A binder to this site on a Cnu family protein from Enterobacteriaceae has to cover exposed hydrophobic side chains while accommodating the charges scattered among them. The surface is mostly helical, and any polar group buried there needs a partner to replace the water it loses.

Target sequence: MTALDYLMKFRKISSSESLEKLFDHLNYTLTDNNELMNMYRAADHRRAELVSGGRLFDLGCVPKSVWRYVL

Starting antibody Fv: VH: QVQLQQSGPELVKPGVSVKISCKASGYDLTLLHMYWVKQRPGQGLEWIGWINLRADETKYNEKFKGKATLTADTSSSTASMQLSSLTSEDSAVYFCARGVYFYIDYWGQGTSVTVSS VL: DIVLTQSPASLAVSLGQRATISCRASESLIKLSLNVLNWYQQKPGQPPKLLIYRASTLQSGIPARFSGSGSRTDFTLTINPVEADDVATYYCQQMKSEPFTFGSGTKLEIK

Structure prediction before any mutation:
Amino acid sequence: MTALDYLMKFRKISSSESLEKLFDHLNYTLTDNNELMNMYRAADHRRAELVSGGRLFDLGCVPKSVWRYVL
Amino acid sequence: QVQLQQSGPELVKPGVSVKISCKASGYDLTLLHMYWVKQRPGQGLEWIGWINLRADETKYNEKFKGKATLTADTSSSTASMQLSSLTSEDSAVYFCARGVYFYIDYWGQGTSVTVSS
Amino acid sequence: DIVLTQSPASLAVSLGQRATISCRASESLIKLSLNVLNWYQQKPGQPPKLLIYRASTLQSGIPARFSGSGSRTDFTLTINPVEADDVATYYCQQMKSEPFTFGSGTKLEIK
């Protein structure tokens, strides 16, 4: 799955609690490094959207000023 | 198979600097925070700072500003910490560690730094 | 800075018994509706090892005899039953706000 595919999965979720539960499930069930990296990129992107009041950004277009609020 | 391989132990004199390297494999170094942690013999753990290349940011615990400098080289997948103007207080084991949002899930093996007078 | 106070500083437990380790935070560790408190095990000469994250979630590969509980300021790590391999120092850690801080540690021994 691509980073966009994972992002679409995460976008079905509107709370940080539910996002992190899905992230944990994927983090401990995926074994392929490329899948993990795509999933990580999507999860960080979705975290950035949630800290921005749920505003959506195109993949790769999250402003640098938003990234500093995502660990 | 995430791995963090740190450089070997350092025995140095007071007043010099040392650079500890941390080579990451099994993931893209630019996507996650790299944390640095100090542990003095028989003592607890202290957060030094982190580097995040996607955000182009580095943050330091105030206690380590001016002491530690965090860098990374994406072409070699290596994060580094330089410790400057070493004193006996800097003798410790130093860890690099990967941050996965809200927790640290992989740690390097540690690098022992001994500052002898 | 958020201070994490662990108790006890050391603990001796018989094999097969329950060990309970406390961590109290100087302020609430709630961030984004999550308790951002983690537990690590460290054996001599080794790096810390993640046991529990976000107060109660067991890390992959960690035995189910480890569990975490609590919320806001009061957190507990429970080991039940204690095995010989559990001889180590245990640290709580918060990642709610910088500087990220650790508890002073609890040394577990077998009596």

Numbering is sequential along each chain. Binder residues are labelled heavy or light, and unlabelled residues are the target's. All structures and binding effects here are computational predictions, not measurements. Each variant is compared with its parent, the best design so far.

## Heavy Y27R

The predicted consequence of heavy Y27R is weakened binding. The CDR-H1 tyrosine lies against M37, and the arginine variant cannot be placed reliably. An aromatic ring probably suits methionine better than a charged group does.

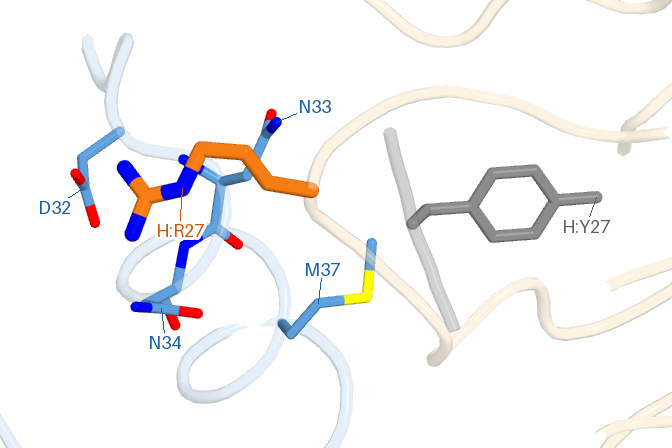
Heavy Y27R overlaid on the parent's pose near N33 and M37, with the old side chain gray, the new one orange and target residues blue. These views use one predicted model apiece and draw its polar contacts as dashes; the text follows the consensus of the predictions, so the two can differ.

## Heavy R54M

For heavy R54M, the predicted strength of binding shrinks. This CDR-H2 arginine rests on W67 and forms a salt bridge with D44. Methionine leaves the binding geometry uncertain, plausibly because it offers bulk without the complementary charge.

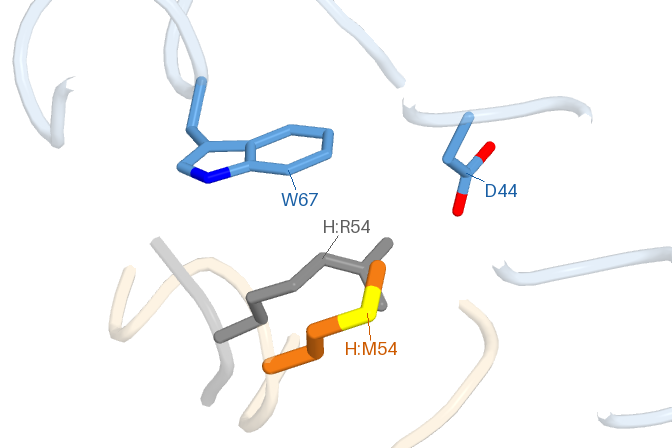
Heavy R54M overlaid on the parent's pose beside D44 and W67.

## Heavy Y101K and F102S

The variant with heavy Y101K and F102S is modelled as a weaker binder than the parent. In CDR-H3, the tyrosine contacts E20, R47, V70 and L71, and the phenylalanine also covers L71. With both rings gone no dependable pose emerges, though neither substitution can be blamed individually.

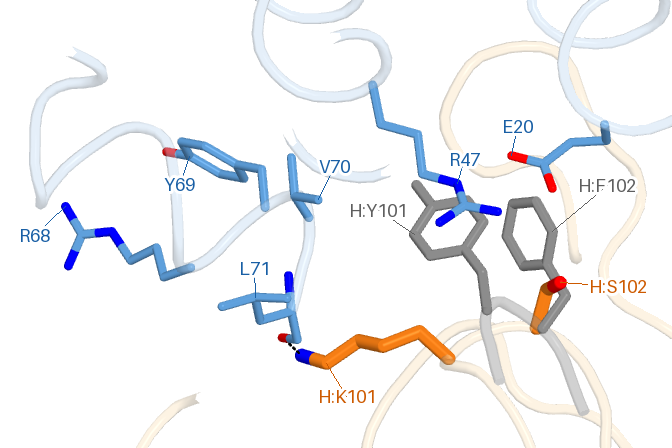
Heavy Y101K and F102S with E20, R47, V70 and L71.

## Heavy G26R

Heavy G26R shows essentially unchanged predicted binding. The CDR-H1 glycine grazes N33, and arginine only brushes N33 and M37, suggesting a peripheral position. Contacts elsewhere are both gained and lost, and the parent stays.

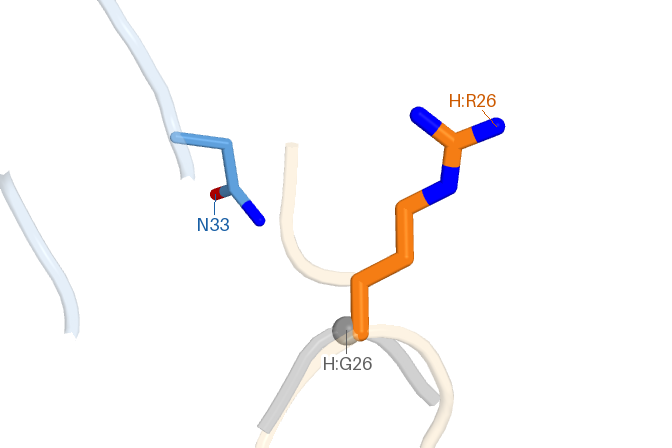
Heavy G26R near N33, with the parent overlaid on the new pose.

## Light L32N and Y53H

The predicted consequence of light L32N with Y53H is strengthened binding. The CDR-L1 leucine hardly reaches S16, whereas asparagine hydrogen-bonds to it through its own backbone and contacts V51. The framework histidine gives up the tyrosine's hydrogen bond to D24, while light R54 gains a salt bridge with E17. Credit cannot be divided, and both substitutions carry forward.

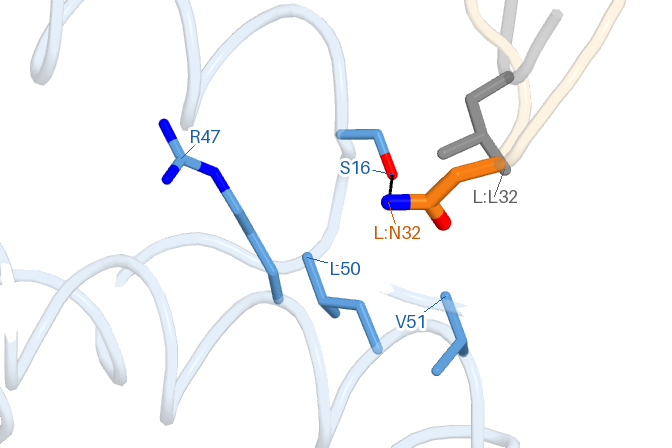
Light L32N with S16 and V51.

## Heavy Y103H

For heavy Y103H, computed binding strength falls. In this parent the CDR-H3 tyrosine hydrogen-bonds to D24 and Y28. Histidine, probably too short to reach them, keeps no lasting contact, and the binder repositions.

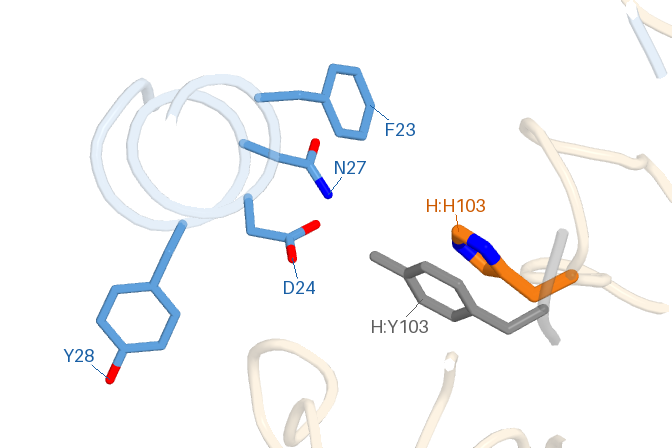
Heavy Y103H beside F23, D24, N27 and Y28.

## Light R54V

Light R54V is predicted to bind more weakly than the parent. The CDR-L2 arginine forms salt bridges with E17 and D24 and lies against E20. Valine loses all of this, and a new hydrogen bond from light H53 to D24 apparently cannot compensate.

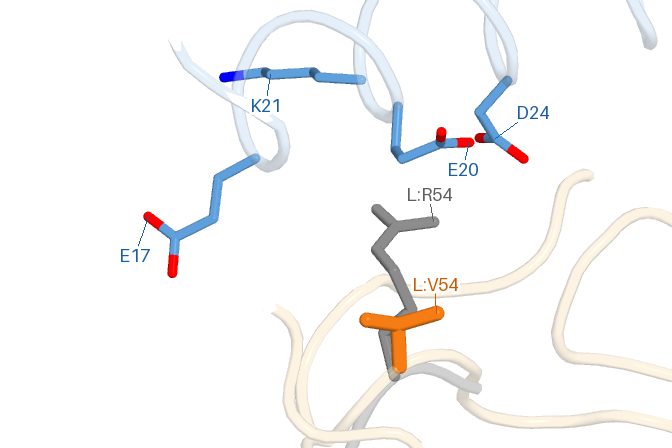
Light R54V with E17, E20 and D24.

## Heavy F102R

Heavy F102R shows better predicted binding and becomes the parent. The phenylalanine by now only skims V70, while arginine hydrogen-bonds to the backbone of L71. That residue ends the target chain, and its exposed oxygens probably favor a long, positive donor.

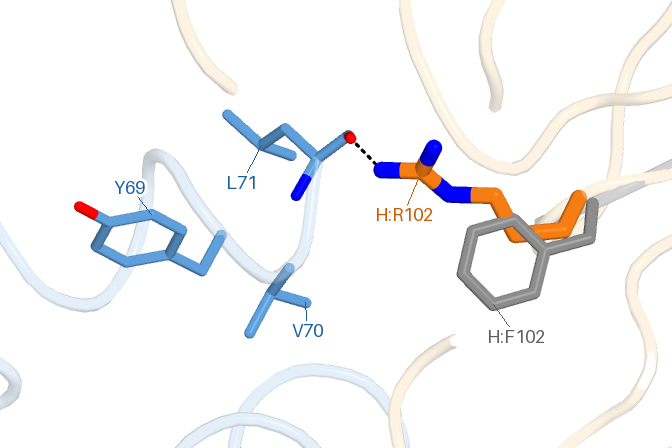
Heavy F102R beside V70 and L71.

## Light H53Y and Q59K

Together, light H53Y and Q59K strengthen predicted binding. The histidine hydrogen-bonds only to D24; the restored tyrosine bonds to both D24 and N27 and rests against F23. The CDR-L2 lysine loses the glutamine's hydrogen bond to Y28, and the binder resettles with heavy Y27 and heavy L32 on M37. The tyrosine is a plausible contributor, but is not isolated here. Both substitutions are kept.

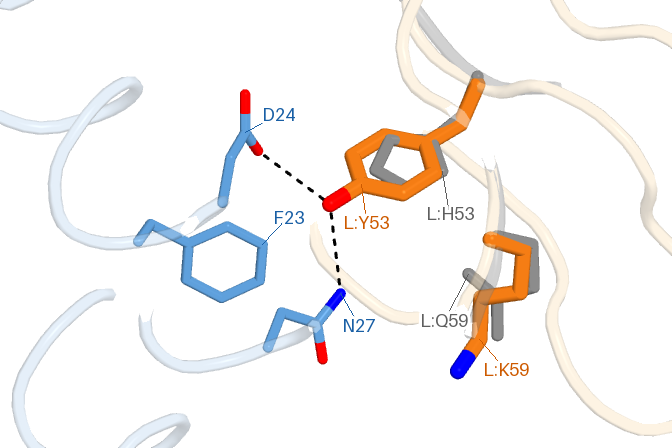
Light H53Y and Q59K with F23, D24 and N27, the parent overlaid on the new pose.

## Light Y53R and L58F

For light Y53R with L58F, predicted binding strength shrinks sharply. Arginine makes a salt bridge with D24 but gives up the tyrosine's contacts with F23 and N27. At light 58 in CDR-L2, leucine and phenylalanine alike just graze Y28, so suspicion falls on the arginine.

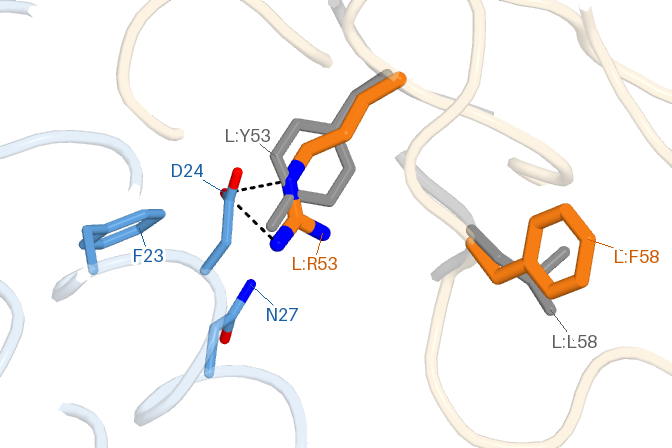
Light Y53R and L58F with F23, D24 and N27.

## Heavy R102F

Heavy R102F is modelled as a much weaker binder than the parent. The reversion removes the hydrogen bond to the L71 backbone, and the ring finds no lasting partner. Both directions of this exchange thus favor arginine.

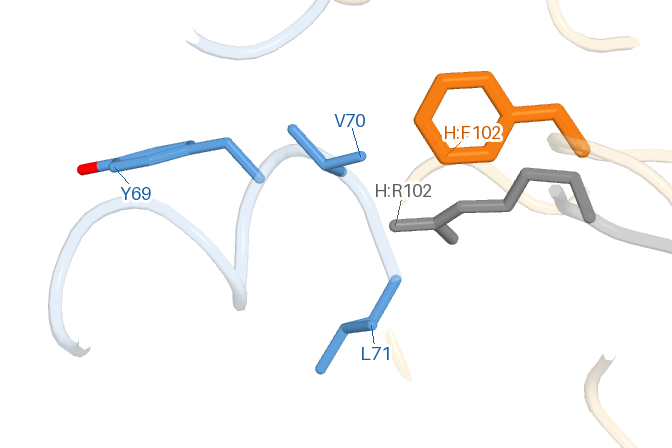
Heavy R102F beside V70 and L71.

## Light S60K

Light S60K shows about the same predicted binding and is not kept. Like the CDR-L2 serine, lysine contacts Y28, and it adds hydrogen bonds to the backbone of Y28 and L30. These may merely replace bonds to water.

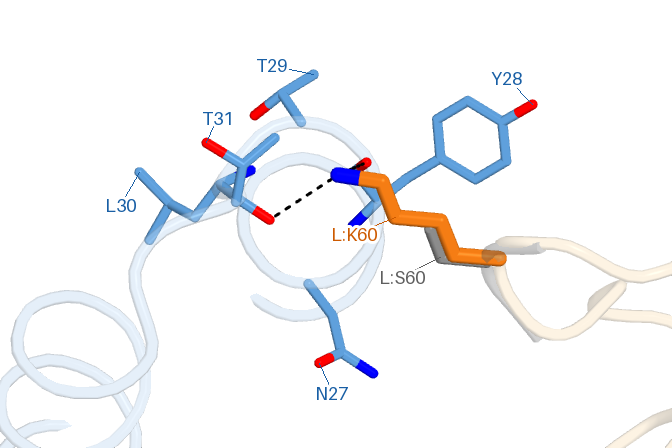
Light S60K near Y28 and L30.

## Heavy Y101D and light N32I

The predicted consequence of heavy Y101D with light N32I is greatly weakened binding, with no trustworthy pose. In the parent the tyrosine lies against R47 and V70, while the asparagine has no persistent contact. Losing the ring is the likelier cause, although the pairing prevents a firm assignment.

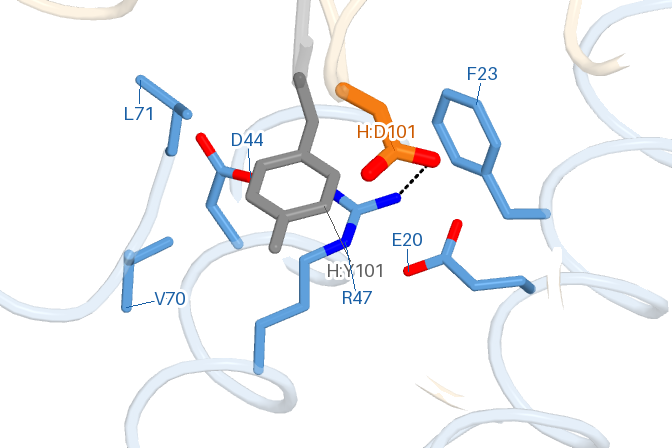
Heavy Y101D among E20, D44, R47 and V70.

## Light Y53R

For light Y53R alone, computed binding strength drops steeply, so the arginine suffices for a large loss without light L58F. Again a salt bridge with D24 replaces the contacts with F23 and N27, and several heavy-chain contacts lapse. Charge complementarity seems a poor trade for a ring that both packs and hydrogen-bonds.

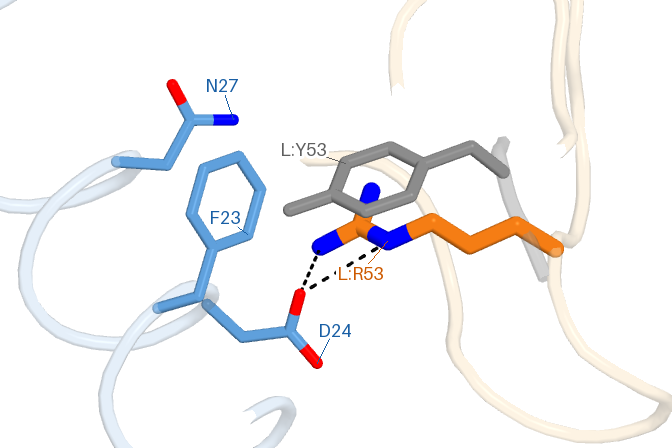
Light Y53R beside F23, D24 and N27.

## Light R54T

Light R54T is predicted to be a far weaker binder than the parent. The salt bridge with D24 disappears, the binder moves, and heavy Y27 and heavy L32 come off M37. Like valine, threonine presumably lacks the reach and charge for this acidic patch.

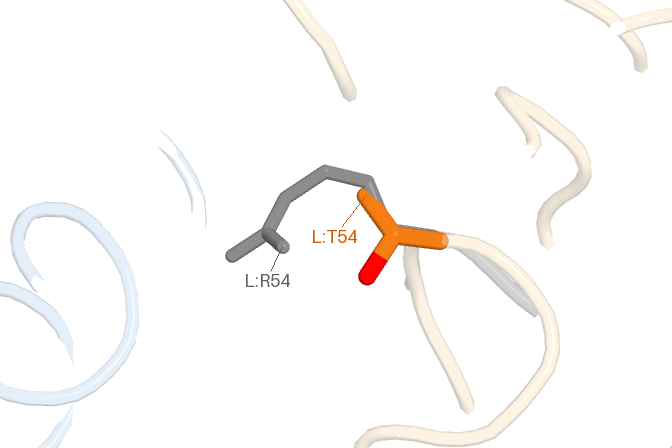
Light R54T with the parent overlaid on the new pose, and no target residue near enough to draw.

## Heavy G26E

Heavy G26E shows little change in predicted binding, and the parent stays. Where glycine skims N33, glutamate hydrogen-bonds to it through its own backbone. With either charge tolerated, the side chain here seems to matter little.

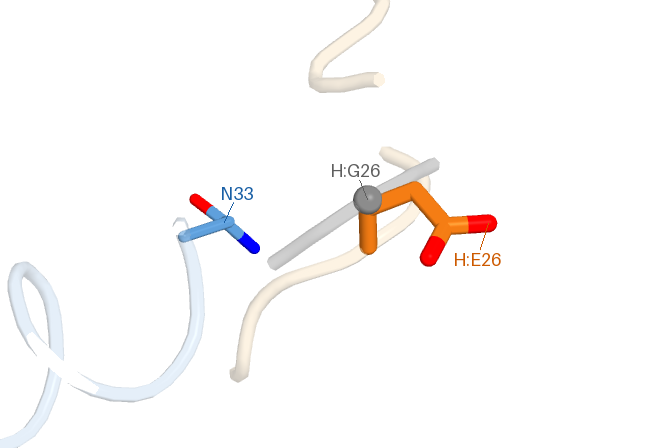
Heavy G26E near N33.

## Light T57A

Light T57A preserves predicted binding and is not adopted. The CDR-L2 threonine sits against D24, which alanine scarcely reaches, while heavy Y103 gains contact with F23. The threonine appears dispensable.

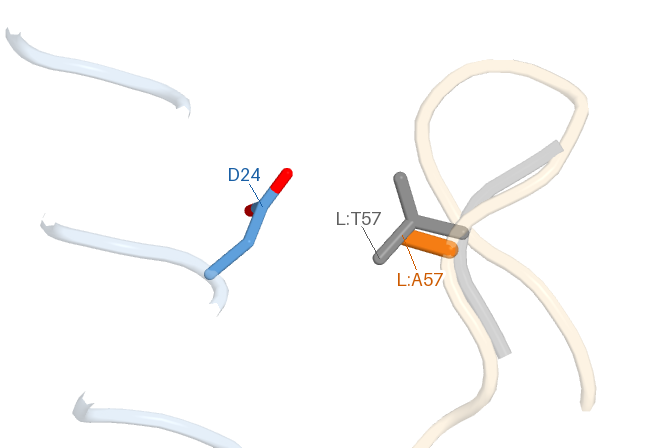
Light T57A beside D24.

## Heavy E57D

For heavy E57D, the predicted strength of binding grows, and the substitution is kept. The CDR-H2 glutamate only brushes R68, whereas aspartate settles against it, though without a salt bridge. Heavy Y101 moves from V70 to L71, heavy Y103 meets F23, and light R54 pairs with E20. The shorter acid may seat the loop better, but the contacts do not explain these distant changes.

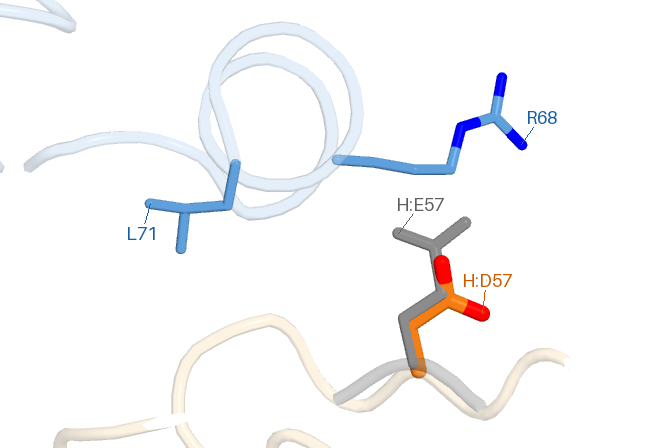
Heavy E57D with R68 and L71.

## The resulting design

The heavy E57D variant is the best overall, with a confidently modelled interface and far better predicted binding than the start. It carries heavy E57D and F102R and light L32N and Q59K, with light Y53 restored.

Final sequence: VH: QVQLQQSGPELVKPGVSVKISCKASGYDLTLLHMYWVKQRPGQGLEWIGWINLRADDTKYNEKFKGKATLTADTSSSTASMQLSSLTSEDSAVYFCARGVYRYIDYWGQGTSVTVSS VL: DIVLTQSPASLAVSLGQRATISCRASESLIKNSLNVLNWYQQKPGQPPKLLIYRASTLKSGIPARFSGSGSRTDFTLTINPVEADDVATYYCQQMKSEPFTFGSGTKLEIK

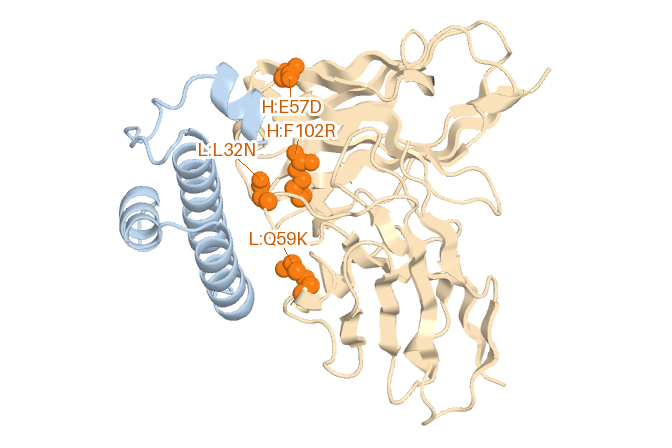
The final complex, with the target pale blue, the binder pale orange and side chains that differ from the start as orange spheres.

## What this target wants

The predictions favor arginine at three positions: light 54 against E20 and D24, heavy 54 against D44 and W67, and heavy 102 at the backbone of L71. They also favor tyrosine at light 53 and heavy 103, both engaging F23 and N27, and at heavy 27 against M37. Heavy Y101, against R47 and L71, looks worth keeping, although it is only ever replaced alongside another residue. Near R68, aspartate is preferred to glutamate at heavy 57.

Heavy 26, light 57 and light 60 tolerate the substitutions tried, and the separate contributions of light N32 and light K59 remain unresolved. The models argue against neutral replacements for the three arginines, against shortening heavy Y103, and against trading the rings at heavy 27 or light 53 for arginine, even when that buys a salt bridge.